# Exploring substitutions in a nanobody against UDP-N-acetylglucosamine kinase

The target is UDP-N-acetylglucosamine kinase from unclassified Candidatus Saccharibacteria.

Target sequence, possibly a single domain: MRTTEIIGLAGTNGSGKDTLGDLRHELQGSRKVSLSDILRTEATRRDQTHERENLRAISTEWGRQMGAGALSLMTLREHWETNGIEYGLSIVSVRRPDEARAIQEQGGTVIWIDAPREVRYQRVQAGARDRIDDQVTYEQFLAQEYIEMYPETDDPFAVNMAGVRDISDIHLVNNFGSKDEYEDFLVKNFKLPELRRK

Starting nanobody, numbered sequentially along the chain: QVQLVESGGGLVQAGGSLRLSCAASGFTSGIFFMAWYRQAPGKEREWVAAINVKFDSTKYADSVKGRFTISRDNAKNTVYLQMNSLKPEDTAVYYCYVFRRRSYWGQGTQVTVSA

This is the structural model for those sequences.
């Protein structure tokens, strides 16, 4: 993968969907931008909390102005104006089909990353164990995921992860025995510079 | 089949002008980046100018700003590079470039600027 490539990263929670963006940043110096952080940053600028309702209101407002791919378009425009075509970009937290399409229209590749449900739940639980208040049951995890995957709305601005999956250019399954094995696979599969581990 | 065909290169005296063209075929509608790169003998390939169709925006390397103009014919998928006030240091092979999931390069056209 060239240092100047643009990618979008999407996938299920606990799948390791950000890992390729992290490797590109570490090994190639590519920017990594989270679309979710853009909303949180704007909410803070407006002196608003990061509650779902506030973030959704911002997303809807920008969606009406620029279309449902607004977060990706804002990121892609800023990257173009700042860096031209000389620097790579990994856009993470792609959750809407039009966000993915905006990346593809700028010559980017959208990658969907998944893993077995039980493995993903265990990874989410391990992270939540460091913050005891954030633990969820397996049933809660599946229910929350289902709502994001298959929204019961025609709202073009809603999160629609299945829609992102269906238009993604590459589909990967992270079913490796360790993070090191997964990273080695990504380095080899995407022709990144080799990792050094001690 | 993707094909990029450059034309318009040649020999010109310093201070002169040339216009390069690149016809792009084999792409689906919606080419989003078109660019010119150049490579002088013994140097790495460098970008010269690019056009982003979605943002209706052009970018130029500092070395060519104000002298070169990139443009596009929307109907023909053709990109142009108007090169004015040419200098000997502009001597290079000029490549047409399209990026879509991977790089596509033309064969190159030689531009030689004599002192």
């Amino acid at each position: 993968m060239r240092t100047t490539e643009i990618i979008g990263l999407a996938g299920t929670n606990g799948s390791g969907k950000d890992t390729l963006g992290d490797l590109r940043h570490e090994l190639q110096g590519s920017r990594k931008v989270s679309l979710s952080d853009i909303l949180r940053t704007e909410a803070t600028r407006r002196d608003q909390t990061h509650e779902r309702e506030n973030l959704r209101a911002i997303s809807t407002e920008w969606g009406r102005q620029m279309g449902a791919g607004a977060l990706s378009l804002m990121t892609l425009r800023e990257h173009w104006e700042t860096n031209g075509i000389e620097y790579g970009l990994s856009i993470v937290s792609v959750r809407r089909p039009d966000e993915a399409r905006a990346i593809q229209e700028q010559g980017g590749t959208v990658i969907w990353i998944d893993a077995p449900r039980e493995v993903r739940y265990q990874r989410v639980q391990a992270g939540a164990r460091d913050r005891i208040d954030d633990q969820v049951t397996y049933e809660q995890f599946l229910a929350q995921e289902y709502i994001e995957m298959y929204p019961e709305t025609d709202d073009p601005f809603a999160v629609n992860m299945a829609g992102v999956r269906d238009i993604s250019d590459i589909h990967l399954v992270n079913n490796f025995g360790s993070k090191d094995e997964y990273e080695d696979f990504l380095v080899k599969n995407f022709k990144l510079p080799e990792l050094r581990r001690k | 089949q993707v094909q990029l065909v450059e034309s318009g290169g040649g020999l010109v005296q310093a201070g002169g002008s040339l216009r390069l063209s690149c016809a792009a075929s084999g792409f689906t509608s919606g080419i989003f980046f078109m660019a010119w790169y150049r490579q002088a003998p013994g140097k790495e390939r460098e970008w010269v100018a690019a056009i982003n169709v979605k943002f209706d925006s052009t970018k130029y390397a500092d070395s060519v700003k104000g002298r070169f103009t990139i443009s596009r014919d929307n109907a023909k998928n053709t990109v142009y590079l108007q090169m004015n006030s040419l200098k000997p240091e502009d001597t290079a092979v000029y490549y047409c470039y399209v990026f879509r999931r991977r790089s596509y390069w033309g064969q190159g056209t030689q531009v030689t600027v004599s002192a």

Every structure and change in binding here is a computed prediction, not a measurement.

## Step 1: Positions 32 and 52

Do phenylalanine 32 to histidine and asparagine 52 to serine make this nanobody a weaker binder? Its Phe32, in CDR1, rests against target Glu105. Asn52, in CDR2, touches target Trp80 and hydrogen-bonds to Gln106.

Prediction: Yes, weaker.

No reliable bound structure emerges. Serine may be too short to reach Gln106, though either substitution could be responsible. The starting design remains the parent, the best so far and the basis for the next step.

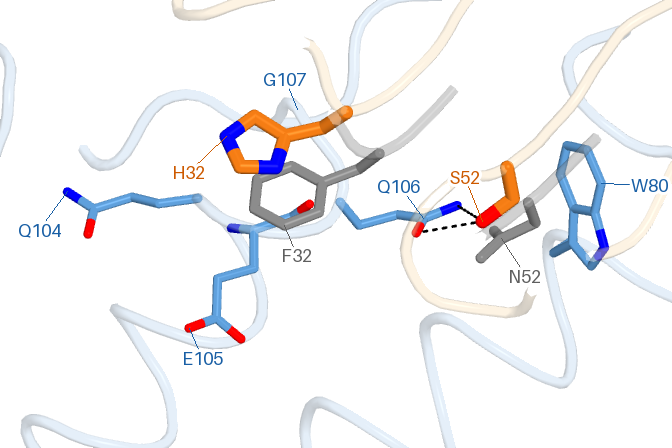
Phenylalanine 32 to histidine and asparagine 52 to serine, with old side chains gray, new ones orange, and target residues including Trp80, Glu105 and Gln106 blue. In every panel, a dashed line is a polar contact in that particular model; only those that persist from model to model count as bonds in the text.

## Step 2: Positions 59 and 99

What do lysine 59 to serine and phenylalanine 99 to leucine do to affinity? Lys59, in CDR2, lies against target Trp80 and Glu81 and hydrogen-bonds to the Glu81 backbone. Phe99, in CDR3, contacts target Arg2 and Gly107.

Prediction: They lower it sharply.

The variant cannot be placed with confidence. Losing lysine's reach is a plausible cause, but the two effects are inseparable here. The parent stays.

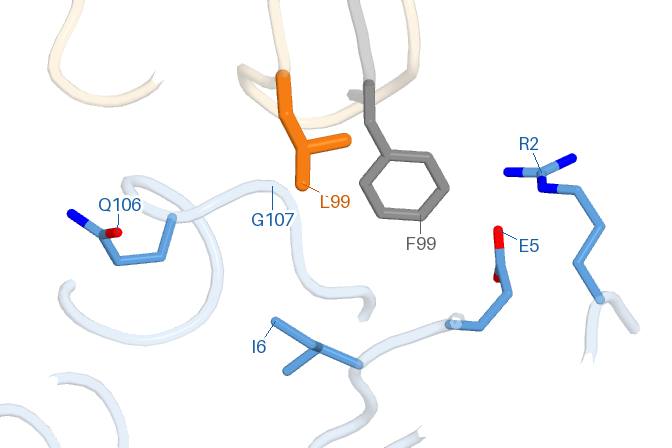
Phenylalanine 99 to leucine, near target Arg2, Glu5 and Gly107.

## Step 3: Positions 33 and 51

After phenylalanine 33 to leucine and isoleucine 51 to proline, does binding go down? Phe33, in CDR1, meets target Trp80, Ile85 and Gln106, while Ile51, in CDR2, only grazes Trp80.

Prediction: Yes, a long way.

The binding mode is uncertain. Leucine offers less surface than an aromatic ring, and proline may distort the start of CDR2. Neither is kept.

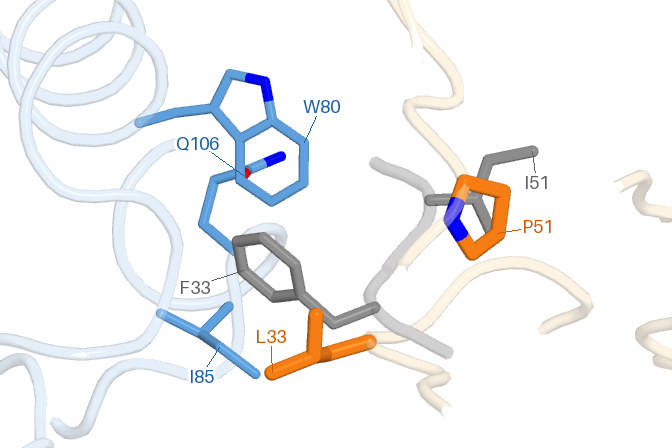
Phenylalanine 33 to leucine and isoleucine 51 to proline, overlaid on the parent's pose beside target Trp80, Ile85 and Gln106.

## Step 4: Positions 55 and 57

What happens to binding with phenylalanine 55 to tryptophan and serine 57 to methionine, both in CDR2? Phe55 nestles against Leu76, Arg77, Trp80 and Gln106 on the target's helices. Ser57 touches Trp80 and hydrogen-bonds to it and Glu81.

Prediction: It gets weaker.

No dependable complex results. Methionine lacks serine's hydroxyl, which may matter, although neither substitution is isolated. The parent is unchanged.

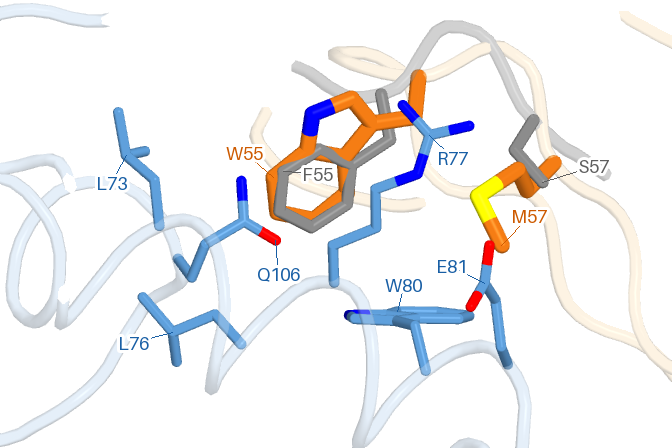
Phenylalanine 55 to tryptophan and serine 57 to methionine, near target Leu76, Arg77, Trp80 and Glu81.

## Step 5: Positions 59 and 101

Do lysine 59 to asparagine and arginine 101 to tyrosine weaken binding? Lys59 contacts target Trp80 and Glu81, and Arg101, in CDR3, forms a salt bridge with target Asp169.

Prediction: Yes, greatly.

With no trustworthy structure, the cause is unclear. Both positive charges disappear, and asparagine may fall short of the Glu81 backbone. The pair is dropped.

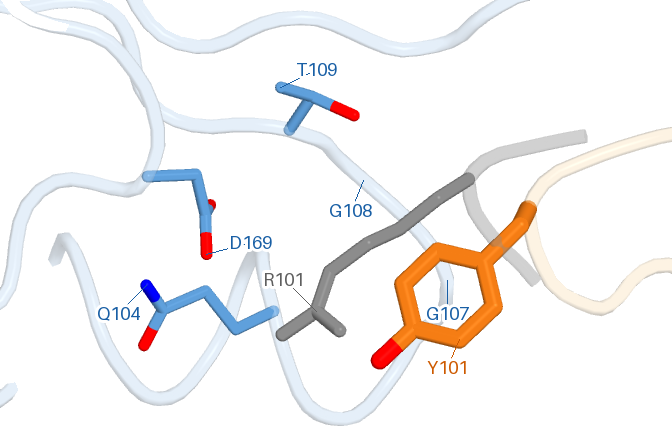
Arginine 101 to tyrosine, near target Gly107, Thr109 and Asp169.

## Step 6: Positions 52 and 101

How do asparagine 52 to leucine and arginine 101 to leucine affect affinity? Asn52 hydrogen-bonds to target Gln106 beside Trp80, and Arg101 pairs with target Asp169.

Prediction: They lower it substantially.

The nanobody's position is unresolved. Leucine is about asparagine's size but cannot hydrogen-bond through its side chain, which could explain the loss, though position 101 may contribute. The parent stands.

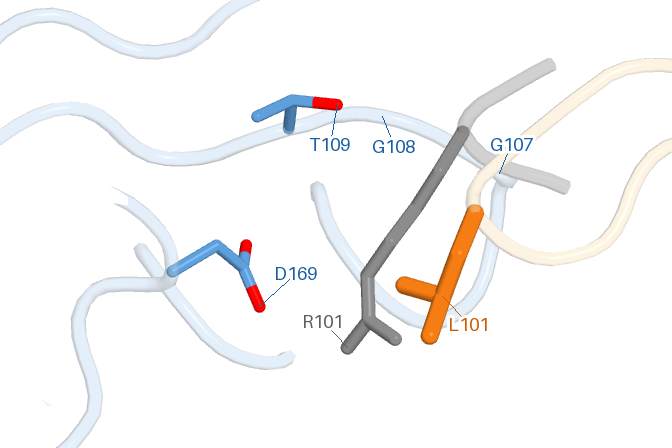
Arginine 101 to leucine, overlaid on the parent's pose near target Thr109 and Asp169.

## Step 7: Position 55

After phenylalanine 55 to leucine alone, does binding fall? The existing ring touches target Leu76, Arg77, Trp80 and Gln106.

Prediction: Yes, steeply.

No convincing bound arrangement appears. Leucine is also hydrophobic, so this patch seems to need more than that, probably a broad, flat ring. Phe55 stays.

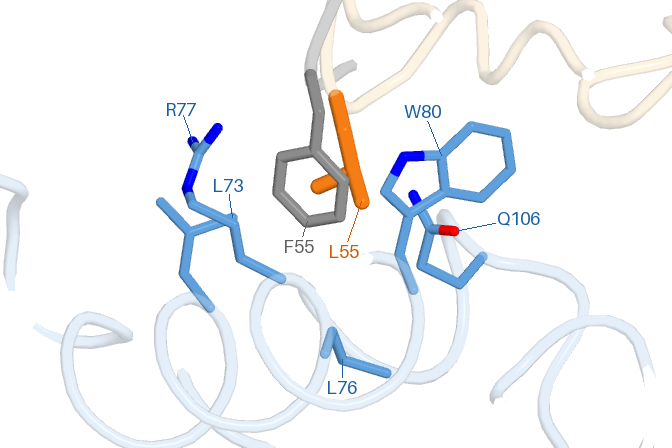
Phenylalanine 55 to leucine, among target Leu76, Arg77, Trp80 and Gln106.

## Step 8: Position 59

What happens with lysine 59 to tyrosine? The lysine runs along target Trp80 and Glu81, bonding to the latter's backbone.

Prediction: Binding gets much weaker.

Although the complex is uncertain, this substitution stands alone. Together with the serine and asparagine variants, it suggests that a long, flexible, positive side chain suits this spot by the acidic Glu81. Lys59 is retained.

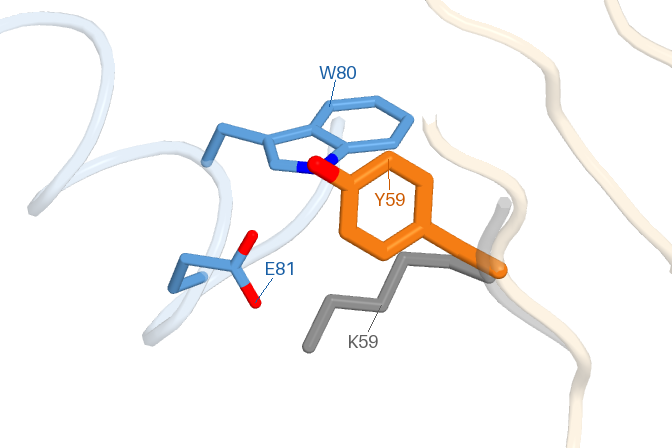
Lysine 59 to tyrosine, overlaid on the parent's pose beside target Trp80 and Glu81.

## Step 9: Position 57

Does serine 57 to arginine make a weaker binder? The serine sits against target Trp80, hydrogen-bonding to it and Glu81.

Prediction: Yes, far weaker.

Arginine could in principle pair with Glu81, yet no credible pose results. Like methionine, it may be too bulky for a site that suits a small hydroxyl. The parent keeps Ser57.

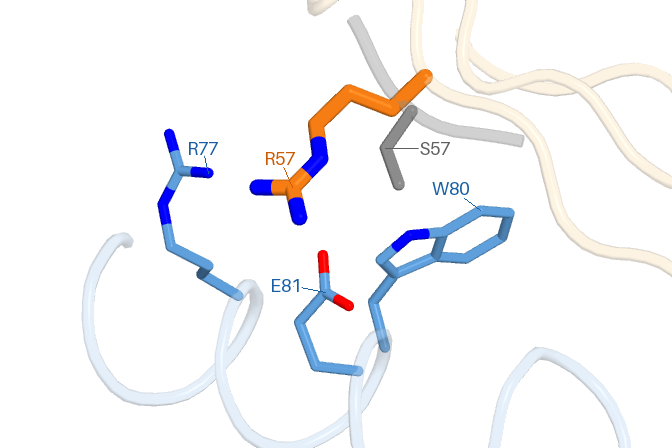
Serine 57 to arginine, overlaid on the parent's pose near target Arg77, Trp80 and Glu81.

## Step 10: Positions 35 and 101

What do alanine 35 to isoleucine and arginine 101 to phenylalanine do to affinity? Ala35, in CDR1, just brushes target Ile85, while Arg101 makes its salt bridge with target Asp169.

Prediction: They raise it.

Ile35 now presses against Ile85, plausibly filling a hydrophobic gap, and Phe101 lies against Asp169. The nanobody also gains hydrogen bonds from Lys59 to the target's Trp80 backbone and from Tyr97 to target Arg2.

Neither substitution can claim the gain alone. The salt bridge appears dispensable here, so the losses in steps 5 and 6 may owe more to positions 59 and 52. This variant becomes the parent.

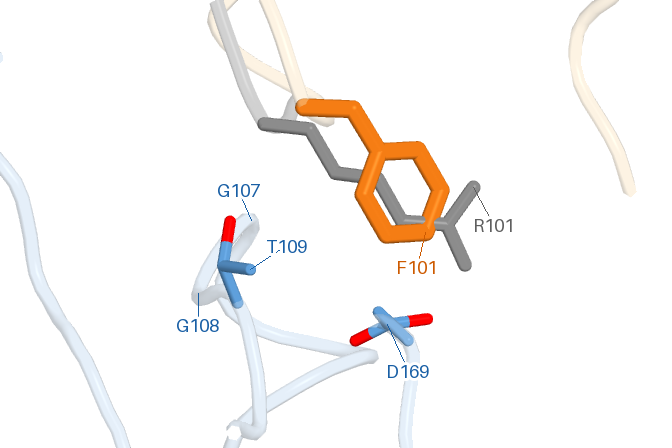
Arginine 101 to phenylalanine, near target Gly107, Thr109 and Asp169.

## Step 11: Positions 52 and 57

After asparagine 52 to leucine and serine 57 to isoleucine, does binding drop? Both parent residues touch target Trp80, with Ser57 hydrogen-bonding to it and Asn52 to target Gln106.

Prediction: Yes, heavily.

The model settles on no clear placement. Both replacements are nonpolar, so losing those hydrogen bonds is a likely cause, perhaps alongside crowding at 57. The step 10 parent remains.

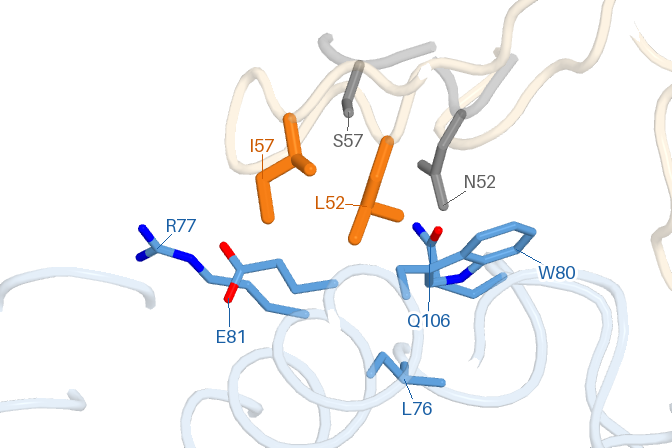
Asparagine 52 to leucine and serine 57 to isoleucine, near target Trp80, Glu81 and Gln106.

## Step 12: Position 55

What happens to binding with phenylalanine 55 to glycine? The parent's ring still contacts target Leu76, Arg77, Trp80 and Gln106.

Prediction: It weakens dramatically.

No reliable pose is found. Glycine removes the side chain altogether, presumably leaving the patch uncovered, consistent with the need for a ring suggested in step 7. It is discarded.

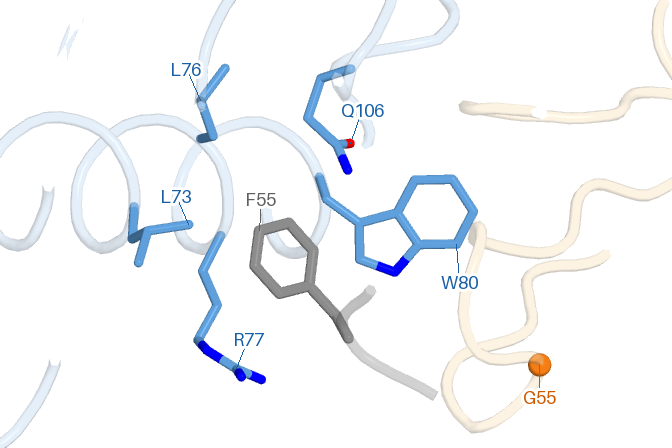
Phenylalanine 55 to glycine, overlaid on the parent's pose near target Leu76, Arg77, Trp80 and Gln106.

## Step 13: Position 99

Does phenylalanine 99 to glutamine weaken the binder? In this parent, Phe99 touches target Arg2, Glu5 and Gly107.

Prediction: No, it strengthens it.

Gln99 keeps only the Gly107 contact, and the nanobody's Lys59 loses its hydrogen bond to the target's Glu81 backbone, so the contacts do not explain the gain. A polar amide may simply be more comfortable near charged Arg2 and Glu5. Gln99 joins the parent.

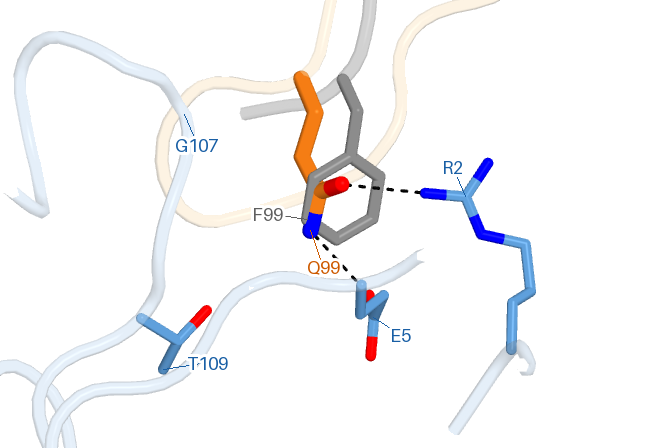
Phenylalanine 99 to glutamine, near target Arg2, Glu5, Gly107 and Thr109.

## Step 14: Positions 55 and 97

What do phenylalanine 55 to tryptophan and tyrosine 97 to phenylalanine do to affinity? Phe55 covers target Leu76, Arg77, Trp80 and Gln106. Tyr97, in CDR3, leans on target Arg2 and hydrogen-bonds to it.

Prediction: They raise it.

Trp55 meets the same residues, perhaps covering them more fully. Phe97 stays against Arg2 without the hydrogen bond, and the nanobody's Lys59 loses a contact with target Ile85.

The credit cannot be divided, but tryptophan is tolerated here, pointing to methionine 57 as the likelier problem in step 4. Both substitutions carry forward.

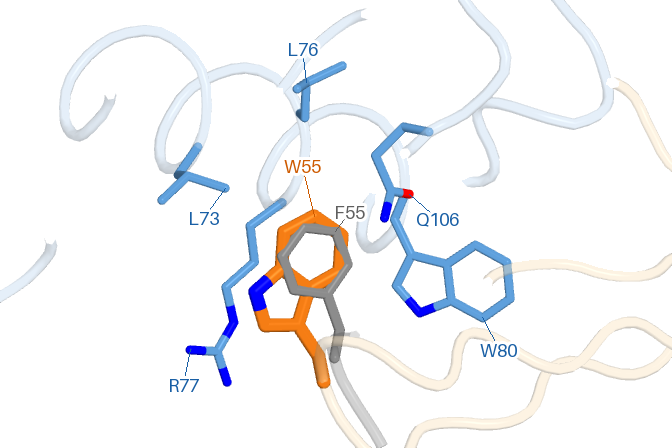
Phenylalanine 55 to tryptophan, among target Leu76, Arg77, Trp80 and Gln106.

## Step 15: Positions 33 and 35

After phenylalanine 33 to tyrosine and isoleucine 35 to phenylalanine, does binding go down? In the parent, Phe33 rests on target Trp80 and Ile35 on target Ile85.

Prediction: Yes, by a lot.

Tyr33 keeps Trp80, adds Gln106 and hydrogen-bonds to the target's Gly84 backbone, while Phe35 still touches Ile85. Elsewhere, the nanobody's framework Trp47 loses its packing and hydrogen bond with target Glu86, and its Phe97 leaves target Arg2. The extra bulk may shift the nanobody, costing more than the new contacts bring. Neither substitution is kept.

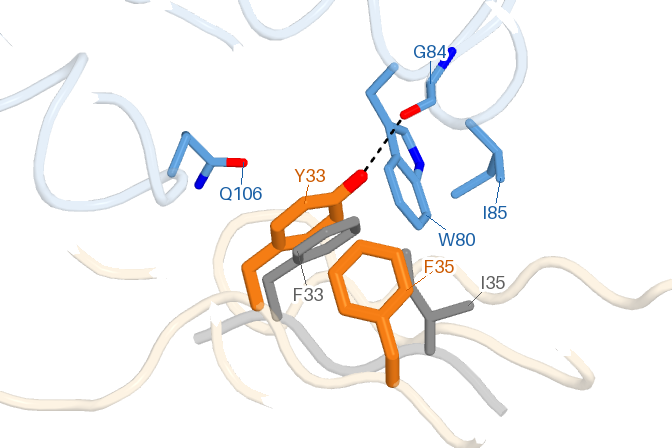
Phenylalanine 33 to tyrosine and isoleucine 35 to phenylalanine, near target Trp80, Gly84, Ile85 and Gln106.

## The resulting design

The best design comes from step 14 and carries Ile35, Trp55, Phe97, Gln99 and Phe101. It is predicted to bind far better than the start, with moderate confidence in the modelled interface.

Final sequence: QVQLVESGGGLVQAGGSLRLSCAASGFTSGIFFMIWYRQAPGKEREWVAAINVKWDSTKYADSVKGRFTISRDNAKNTVYLQMNSLKPEDTAVYYCFVQRFRSYWGQGTQVTVSA

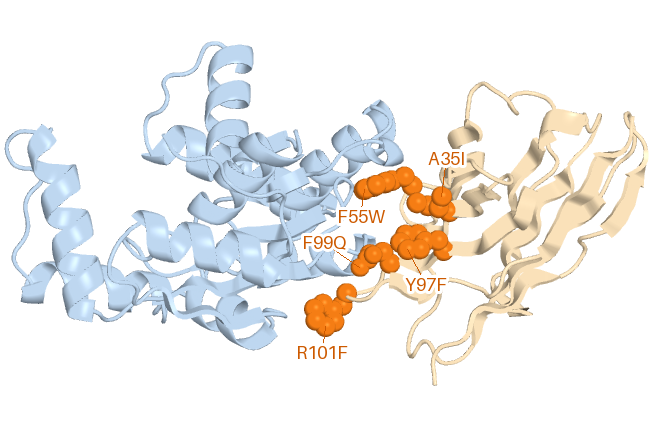
The final complex, with the target pale blue, the nanobody pale orange and side chains that differ from the start as orange spheres.

## What this target wants

The predictions favor surrounding target Trp80, using the nanobody's Phe33, Ala50, Asn52, Trp55, Ser57 and Lys59. Position 55 prefers a large aromatic ring, 57 a small hydroxyl, and 59 a long, positive chain that reaches the target's Glu81 backbone. An amide at 52 appears useful for bonding to target Gln106.

Target Ile85 is covered by the nanobody's Ile35, Ala50 and Trp47, with Trp47 also hydrogen-bonding to target Glu86. In CDR3, the predictions favor polar Gln99, which in the final model hydrogen-bonds to target Arg2. They also accommodate Phe97 against Arg2 and Phe101 against target Thr109 and Asp169, with no salt bridge needed.

They argue against shrinking 55, enlarging 57 or replacing Lys59. On evidence from paired substitutions only, they also discourage changing Asn52, combining leucine 33 with proline 51, and enlarging 33 and 35 together.